Engineer: The site on this bacterial DUF3144 domain-containing protein mixes exposed hydrocarbon with many acidic side chains. How does a binder cover the greasy parts without stranding charges away from water? Ours is a helical minibinder of 76 residues.

Target: MAEIIQFNQYLGKTANTSDDVMSLSKTDIHKVEKIRDSIETALETFAISENMPLTVAMAAGRYAAMRMFQLQGRAETMAFMNECIVTAELCDDISKQLDEDA

Starting binder: MSLTRKIVEEIVRRARRRLRAKKARTGISQEEVEALLREIRAGAEELFISGFRMGADEKRRKLEEFLELLKSAFAD

A model of the two together, with the target as the first chain:
Amino acid sequence: MAEIIQFNQYLGKTANTSDDVMSLSKTDIHKVEKIRDSIETALETFAISENMPLTVAMAAGRYAAMRMFQLQGRAETMAFMNECIVTAELCDDISKQLDEDA
Amino acid sequence: MSLTRKIVEEIVRRARRRLRAKKARTGISQEEVEALLREIRAGAEELFISGFRMGADEKRRKLEEFLELLKSAFAD
Repeated sequence: MAEIIQFNQYLGKTANTSDDVMSLSKTDIHKVEKIRDSIETALETFAISENMPLTVAMAAGRYAAMRMFQLQGRAETMAFMNECIVTAELCDDISKQLDEDA
Repeated sequence: MSLTRKIVEEIVRRARRRLRAKKARTGISQEEVEALLREIRAGAEELFISGFRMGADEKRRKLEEFLELLKSAFAD
């Protein structure tokens, strides 16, 4: 009983989410954008240097899912992962419009 | 360069190729091509660079607007 409760707290929403994007100040928004750019650059560097871009993409995606679950729980994690699916659909739709036979 | 910025530059590069072809077919001016490319760049930057702070519903609306911009820009 106690182990199950602690396990859920450990794997669920157990941390303060002080970096909620909708509540960030201008200074914090700039910091968020720098963090994003730094992470993307690091991932691209690893993908190129190791010549393993799919592995890097999967590692980053799994990290995001597990960490989001730890920070905000199942519902927020599913909503975020659904947004990532939408982003993939957007890229496909844009690519079709950019092709000459679209 | 970050992935997000690479995506924006690829969009602009492909759009320029499409608009160069349209210019050859329809005779629109080079000035019109560059004006359309500025709009396309701004829309892509809003969607992919600034969109980090957008919720899913707003992002979908901005995508729909961007797709209409592309369709209009490429139409003969």

Analyst: Every structure and binding effect here comes from computation, not experiment. The binder's first helix runs from the target's Glu40 to its Leu98, the second meets target Val32, Arg36 and Cys91, and the third follows the target helix bearing Leu90 and Ile94.

Engineer: Each step alters the running best, initially the starting binder. Will Ser2Asn + Phe66Leu let it engage the target more strongly?

Analyst: No, about as strongly, by prediction. In the opening loop, Ser2 touches target Asp37 and Glu40, whereas asparagine hydrogen-bonds to Asp37. On the third helix, leucine covers target Ile94 as Phe66 does, suggesting the ring is dispensable. Neither replacement is kept.

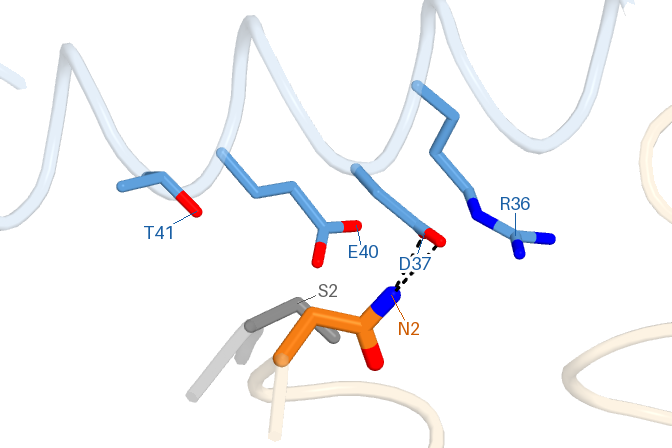
Ser2Asn near target Arg36, Asp37, Glu40 and Thr41, with the old side chain gray, the new one orange and target residues blue. The close-ups each come from a single predicted structure, whose polar contacts are dashed; a bond that most other predictions lack is treated as absent in the text.

Engineer: Is Ala15Ser + Leu47Ile predicted to be better, worse or the same for binding?

Analyst: The same, so the pair is dropped. Alanine and serine at 15, in the first helix, both just graze target Leu98. Leu47, in the second, brushes target Ile94, and isoleucine has no lasting contact. These conservative changes seem to have little at stake.

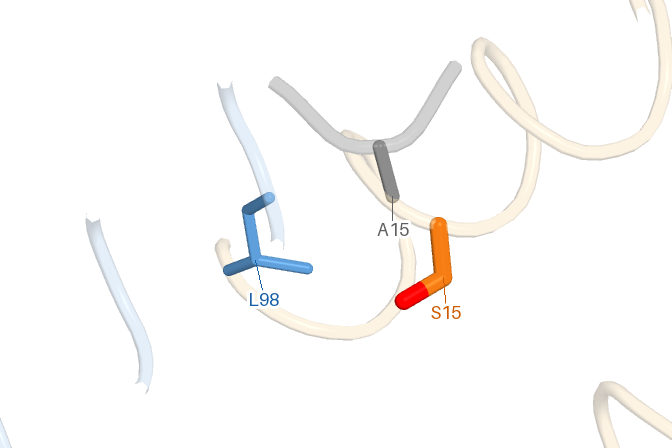
Ala15Ser beside target Leu98.

Engineer: If we swap in Phe52Leu, does the binder hold on any differently?

Analyst: Not really; the modelled hold is as before. Either side chain reaches from the second helix to target Val32, so a smaller hydrophobe apparently suffices. Phe52 stays.

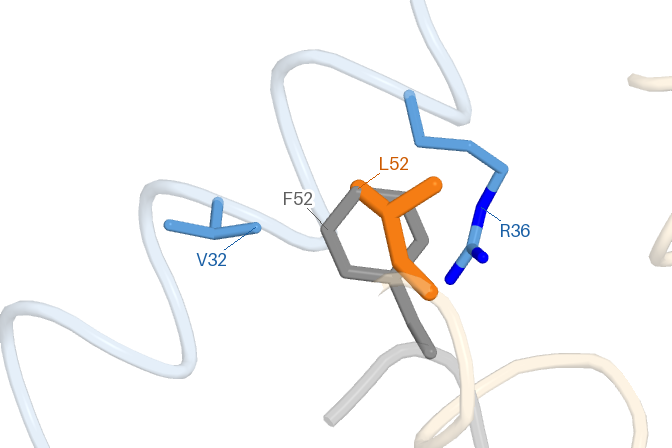
Phe52Leu with target Val32 and Arg36.

Engineer: Would Leu3Lys bind less well than the running best?

Analyst: No, it is expected to bind about as well. Leu3 begins the first helix and hydrogen-bonds to target Glu40 through its backbone. Lysine hardly meets Glu40 and forms no salt bridge, so proximity to an acid is evidently not enough. Leu3 remains.

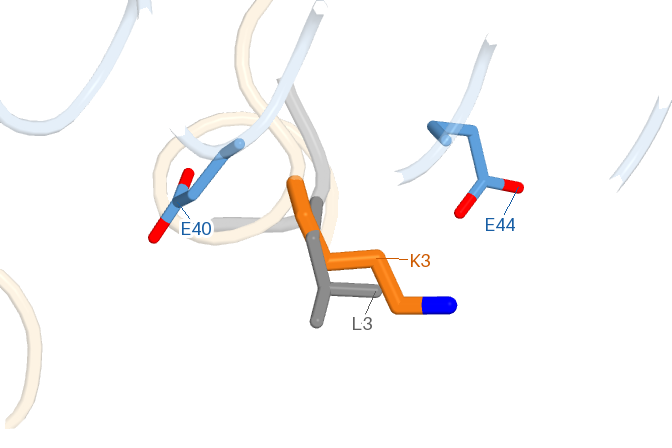
Leu3Lys near target Glu40 and Glu44.

Engineer: Relative to the running best, is Arg60Ile a tighter or a looser binder?

Analyst: Neither; predicted affinity matches, and Arg60 stays. Its hydrocarbon stem lies against target Val86 from the third helix, and isoleucine supplies similar packing. Elsewhere, binder Arg17 gains a salt bridge to target Asp99, while binder Ile11 and Phe48 leave target Ile94.

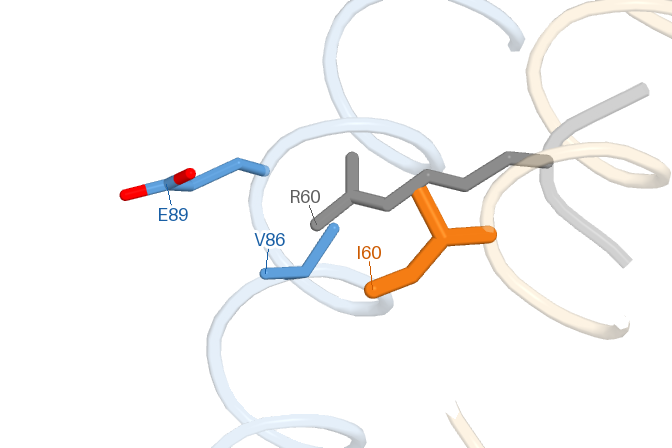
Arg60Ile with target Val86 and Glu89.

Engineer: Would Leu63His tighten or loosen the grip?

Analyst: Tighten it, in the prediction. Leu63, on the third helix, rests on target Leu90 and Ile94. Histidine keeps Leu90, gives up Ile94 and hydrogen-bonds to target Asp93, while binder Leu47 and Phe48 also settle against Leu90. A polar ring may suit this boundary between hydrocarbon and acid, or removing leucine may let the neighbors fit better. This becomes the running best.

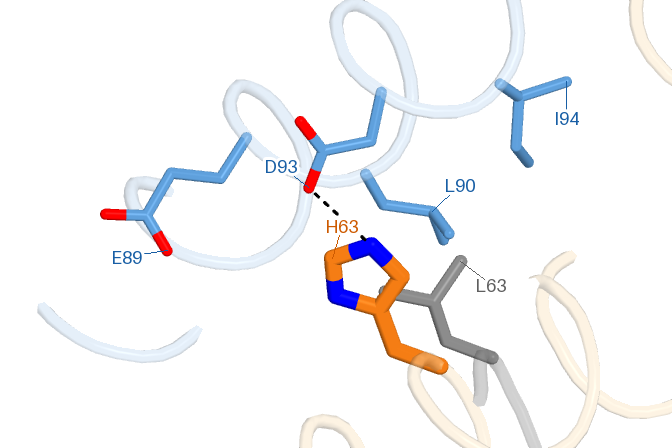
Leu63His among target Glu89, Leu90, Asp93 and Ile94.

Engineer: Will Ser2Val + Thr4Arg let the binder engage more strongly?

Analyst: No, the computed strength is about level. In the running best, Ser2 hydrogen-bonds to target Asp37, which valine cannot do with its side chain. Thr4, early in the first helix, trades its hydrogen bonds with target Glu40 for arginine's salt bridge, but that puts a positive charge near target Arg36. Gains and losses may cancel, and neither replacement carries forward.

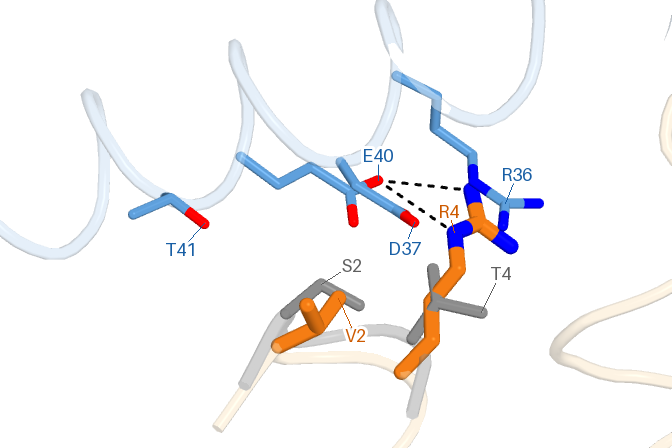
Ser2Val + Thr4Arg with target Arg36, Asp37, Glu40 and Thr41.

Engineer: Is Ile49Asp better, worse or the same?

Analyst: The same, as modelled. This second-helix position hydrogen-bonds to target Arg36 through its backbone with either residue. Aspartate adds a salt bridge to Arg36, but binder Arg5 loses its own to target Asp37, perhaps offsetting the gain. Ile49 is retained.

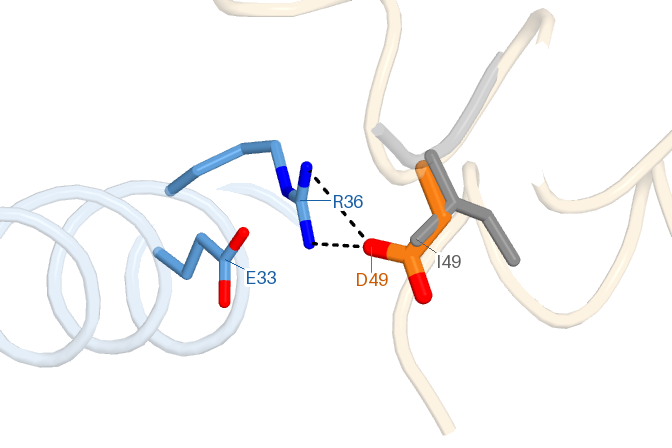
Ile49Asp near target Glu33 and Arg36.

Engineer: If we swap in Ser2Lys, does the hold change?

Analyst: Yes, it is predicted to lose hold, so Ser2 stays. Lysine replaces serine's hydrogen bond to target Asp37 with a salt bridge, while binder Arg5 loses its bridge to that same acid. The two cations may compete for one partner, a problem that neutral asparagine and valine would not pose.

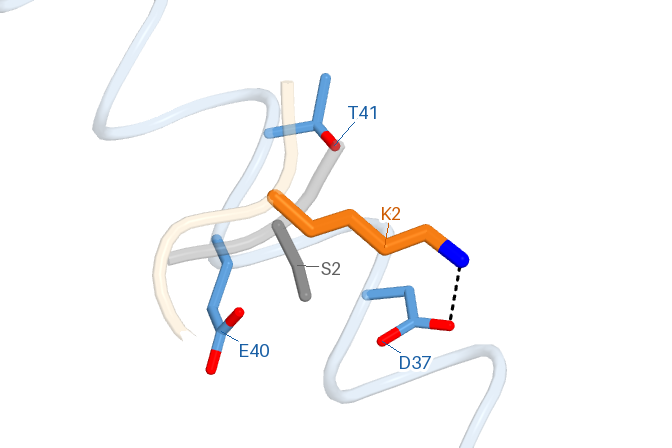
Ser2Lys with target Asp37, Glu40 and Thr41.

Engineer: Would Arg18Ile + Gly51Ser bind less well than the running best?

Analyst: No, it is expected to bind better, and both replacements carry forward. Arg18, on the first helix, hydrogen-bonds to the backbone of target Gln97. Isoleucine instead nestles against target Leu98, Asp101 and Ala102, and binder Phe74 also reaches Asp101. Position 51, in the second helix, makes no sustained target contact as glycine or serine. The new packing is a plausible cause, but serine might steady the helix, and the pair cannot be separated.

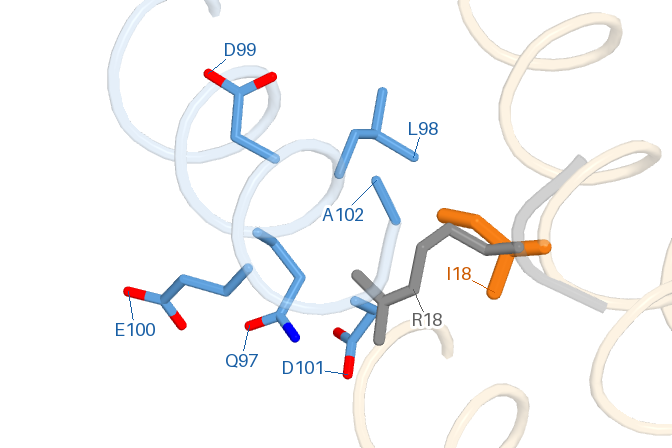
Arg18Ile beside the target stretch from Gln97 to Ala102.

Engineer: Is His63Gly a tighter or a looser binder than that?

Analyst: Tighter, by prediction, making it the running best. Glycine gives up histidine's hydrogen bond to target Asp93 and only skims target Leu90, while binder Ala56 gains contact with target Asn82. So that hydrogen bond is dispensable. With histidine favored over leucine, and glycine over histidine, relief of crowding may let the third helix seat better, though the contacts alone don't establish that.

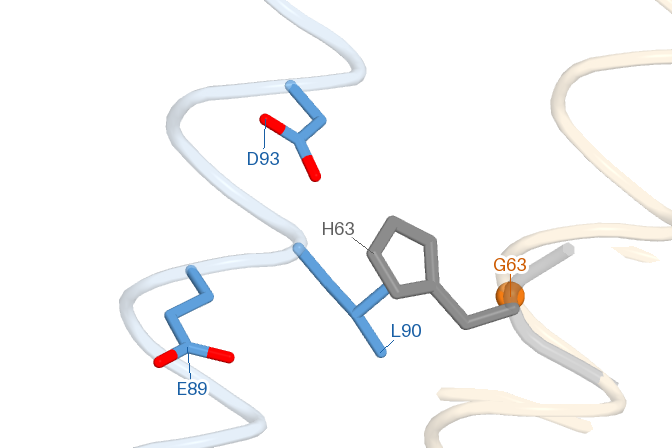
His63Gly near target Glu89, Leu90 and Asp93.

Engineer: Would Phe66Glu tighten or loosen the grip?

Analyst: Loosen it, in the model. Phe66 covers target Ile94, whereas glutamate scarcely reaches it and brings negative charge toward an acidic surface. Since leucine was tolerated in an earlier pair, the requirement seems to be nonpolar cover. Phe66 is kept.

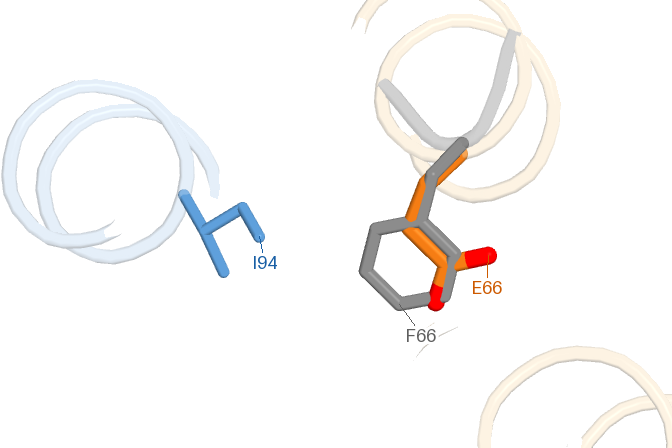
Phe66Glu beside target Ile94.

Engineer: Will Ala15Pro let the binder engage more strongly?

Analyst: No, far less strongly by prediction, and it is discarded. Ala15 only grazes target Leu98, and the proline variant yields no reliable bound arrangement, so its contacts are unknown. Unlike alanine or serine, proline lacks the backbone NH needed within a helix, and it probably disrupts the one carrying binder Arg14 and Ile18.

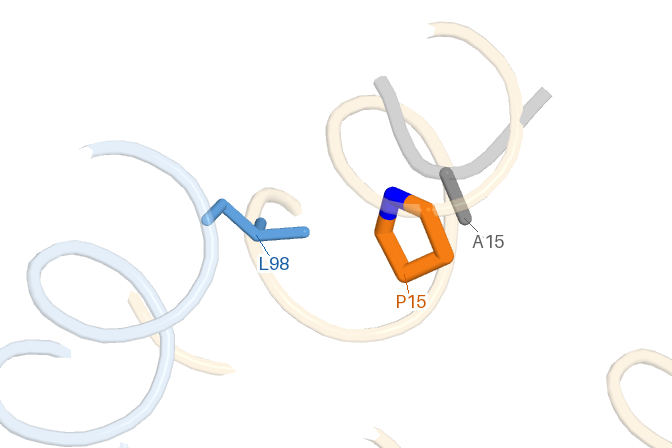
Ala15Pro near target Leu98, with the variant laid onto the earlier design's pose.

Engineer: Is Leu67Trp better, worse or the same?

Analyst: Much worse, as computed. Leu67 sits on the third helix against target Asp93 and Ile94. Tryptophan keeps Asp93 but exchanges Ile94 for target Gln97, which binder Lys71 then no longer touches. The large ring seems unable to fit where leucine does, sacrificing hydrophobic packing for a polar neighbor. Leu67 stays.

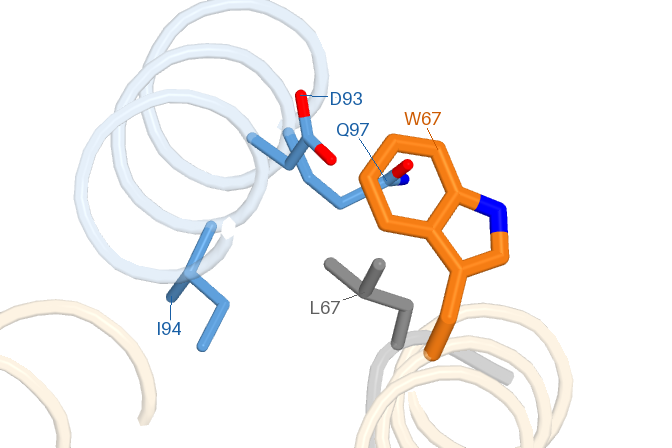
Leu67Trp with target Asp93, Ile94 and Gln97.

Engineer: If we swap in Thr4Tyr + Ala56Lys, does the binder hold on differently?

Analyst: Yes, the predicted hold weakens. Tyrosine touches target Glu40 without threonine's hydrogen bonds, and binder Ser2 loses its bond to target Asp37. On the third helix, Ala56 fits against target Asn82, while lysine merely brushes that area. Binder Arg53 gains salt bridges to target Glu76 and Glu83, apparently without compensating. Either replacement could be responsible, and both are dropped.

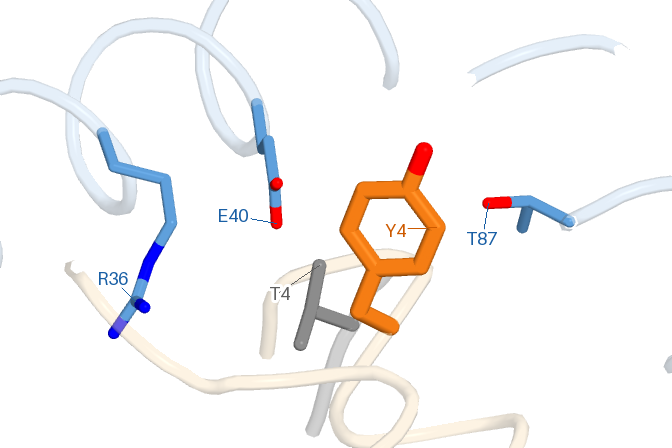
Thr4Tyr with target Arg36, Glu40 and Thr87.

Engineer: Would Phe74Tyr bind less well than the running best?

Analyst: Yes, it is expected to bind far less well. Phe74, late in the third helix, lies against target Leu98 and Asp101. Tyrosine keeps no stable target contact, and binder Ile18 loses target Asp101 and Ala102 as well. The added hydroxyl may lack room or a partner, unsettling the whole cluster. Phe74 remains.

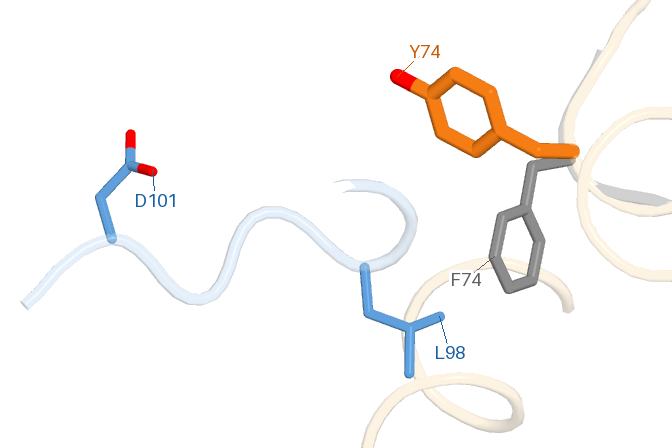
Phe74Tyr near target Leu98 and Asp101.

Engineer: Is Arg14Lys + Ile18Asn a tighter or a looser binder?

Analyst: Looser, in the prediction, so neither is adopted. Lysine preserves Arg14's packing on target Leu98 and its salt bridge to target Asp99. Asparagine trades isoleucine's packing for a hydrogen bond to the backbone of Leu98, much as Arg18 bonded to the target backbone. That suggests position 18 prefers hydrocarbon, although no variant isolates it.

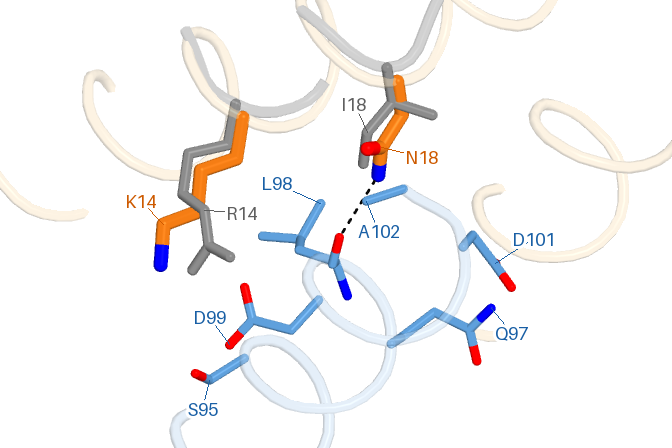
Arg14Lys + Ile18Asn with target Ser95, Gln97, Leu98, Asp99, Asp101 and Ala102.

Engineer: Which design comes out best overall?

Analyst: The one carrying Arg18Ile + Gly51Ser + Leu63Gly relative to the start. It is predicted to bind far better, with a confidently modelled interface.

Final binder: MSLTRKIVEEIVRRARRILRAKKARTGISQEEVEALLREIRAGAEELFISSFRMGADEKRRKGEEFLELLKSAFAD

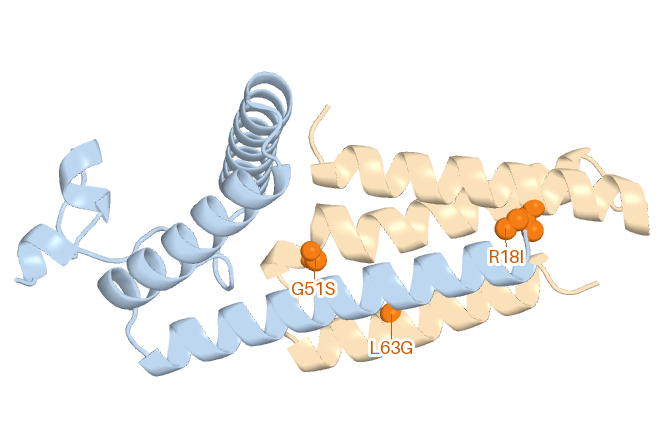
The whole final complex, with the target pale blue, the binder pale orange and side chains that differ from the start as orange spheres.

Engineer: What does this target want from a binder?

Analyst: The predictions favor well-fitted hydrophobic cover along its Ile94 and Leu98. Binder Ile11, Phe48, Phe66 and Leu67 surround target Ile94, while binder Ile18 and Phe74 gather at target Leu98 and Asp101. Leucine appears adequate at binder positions 52 and 66, but 67 prefers leucine to tryptophan and 74 phenylalanine to tyrosine. Glycine is the best residue tried at 63, and the evidence for isoleucine at 18 comes only from paired replacements.

Around that core, the favored design has small hydroxyl side chains, binder Ser2 and Thr4, bonding to target Asp37 and Glu40. Binder Arg14 and Lys59 pair with target Asp99 and Glu83, but new salt bridges elsewhere bring no predicted gain in these steps. The predictions argue against lysine at binder position 2, proline at 15, an acid at 66, and extra bulk where the hydrophobic side chains already fit.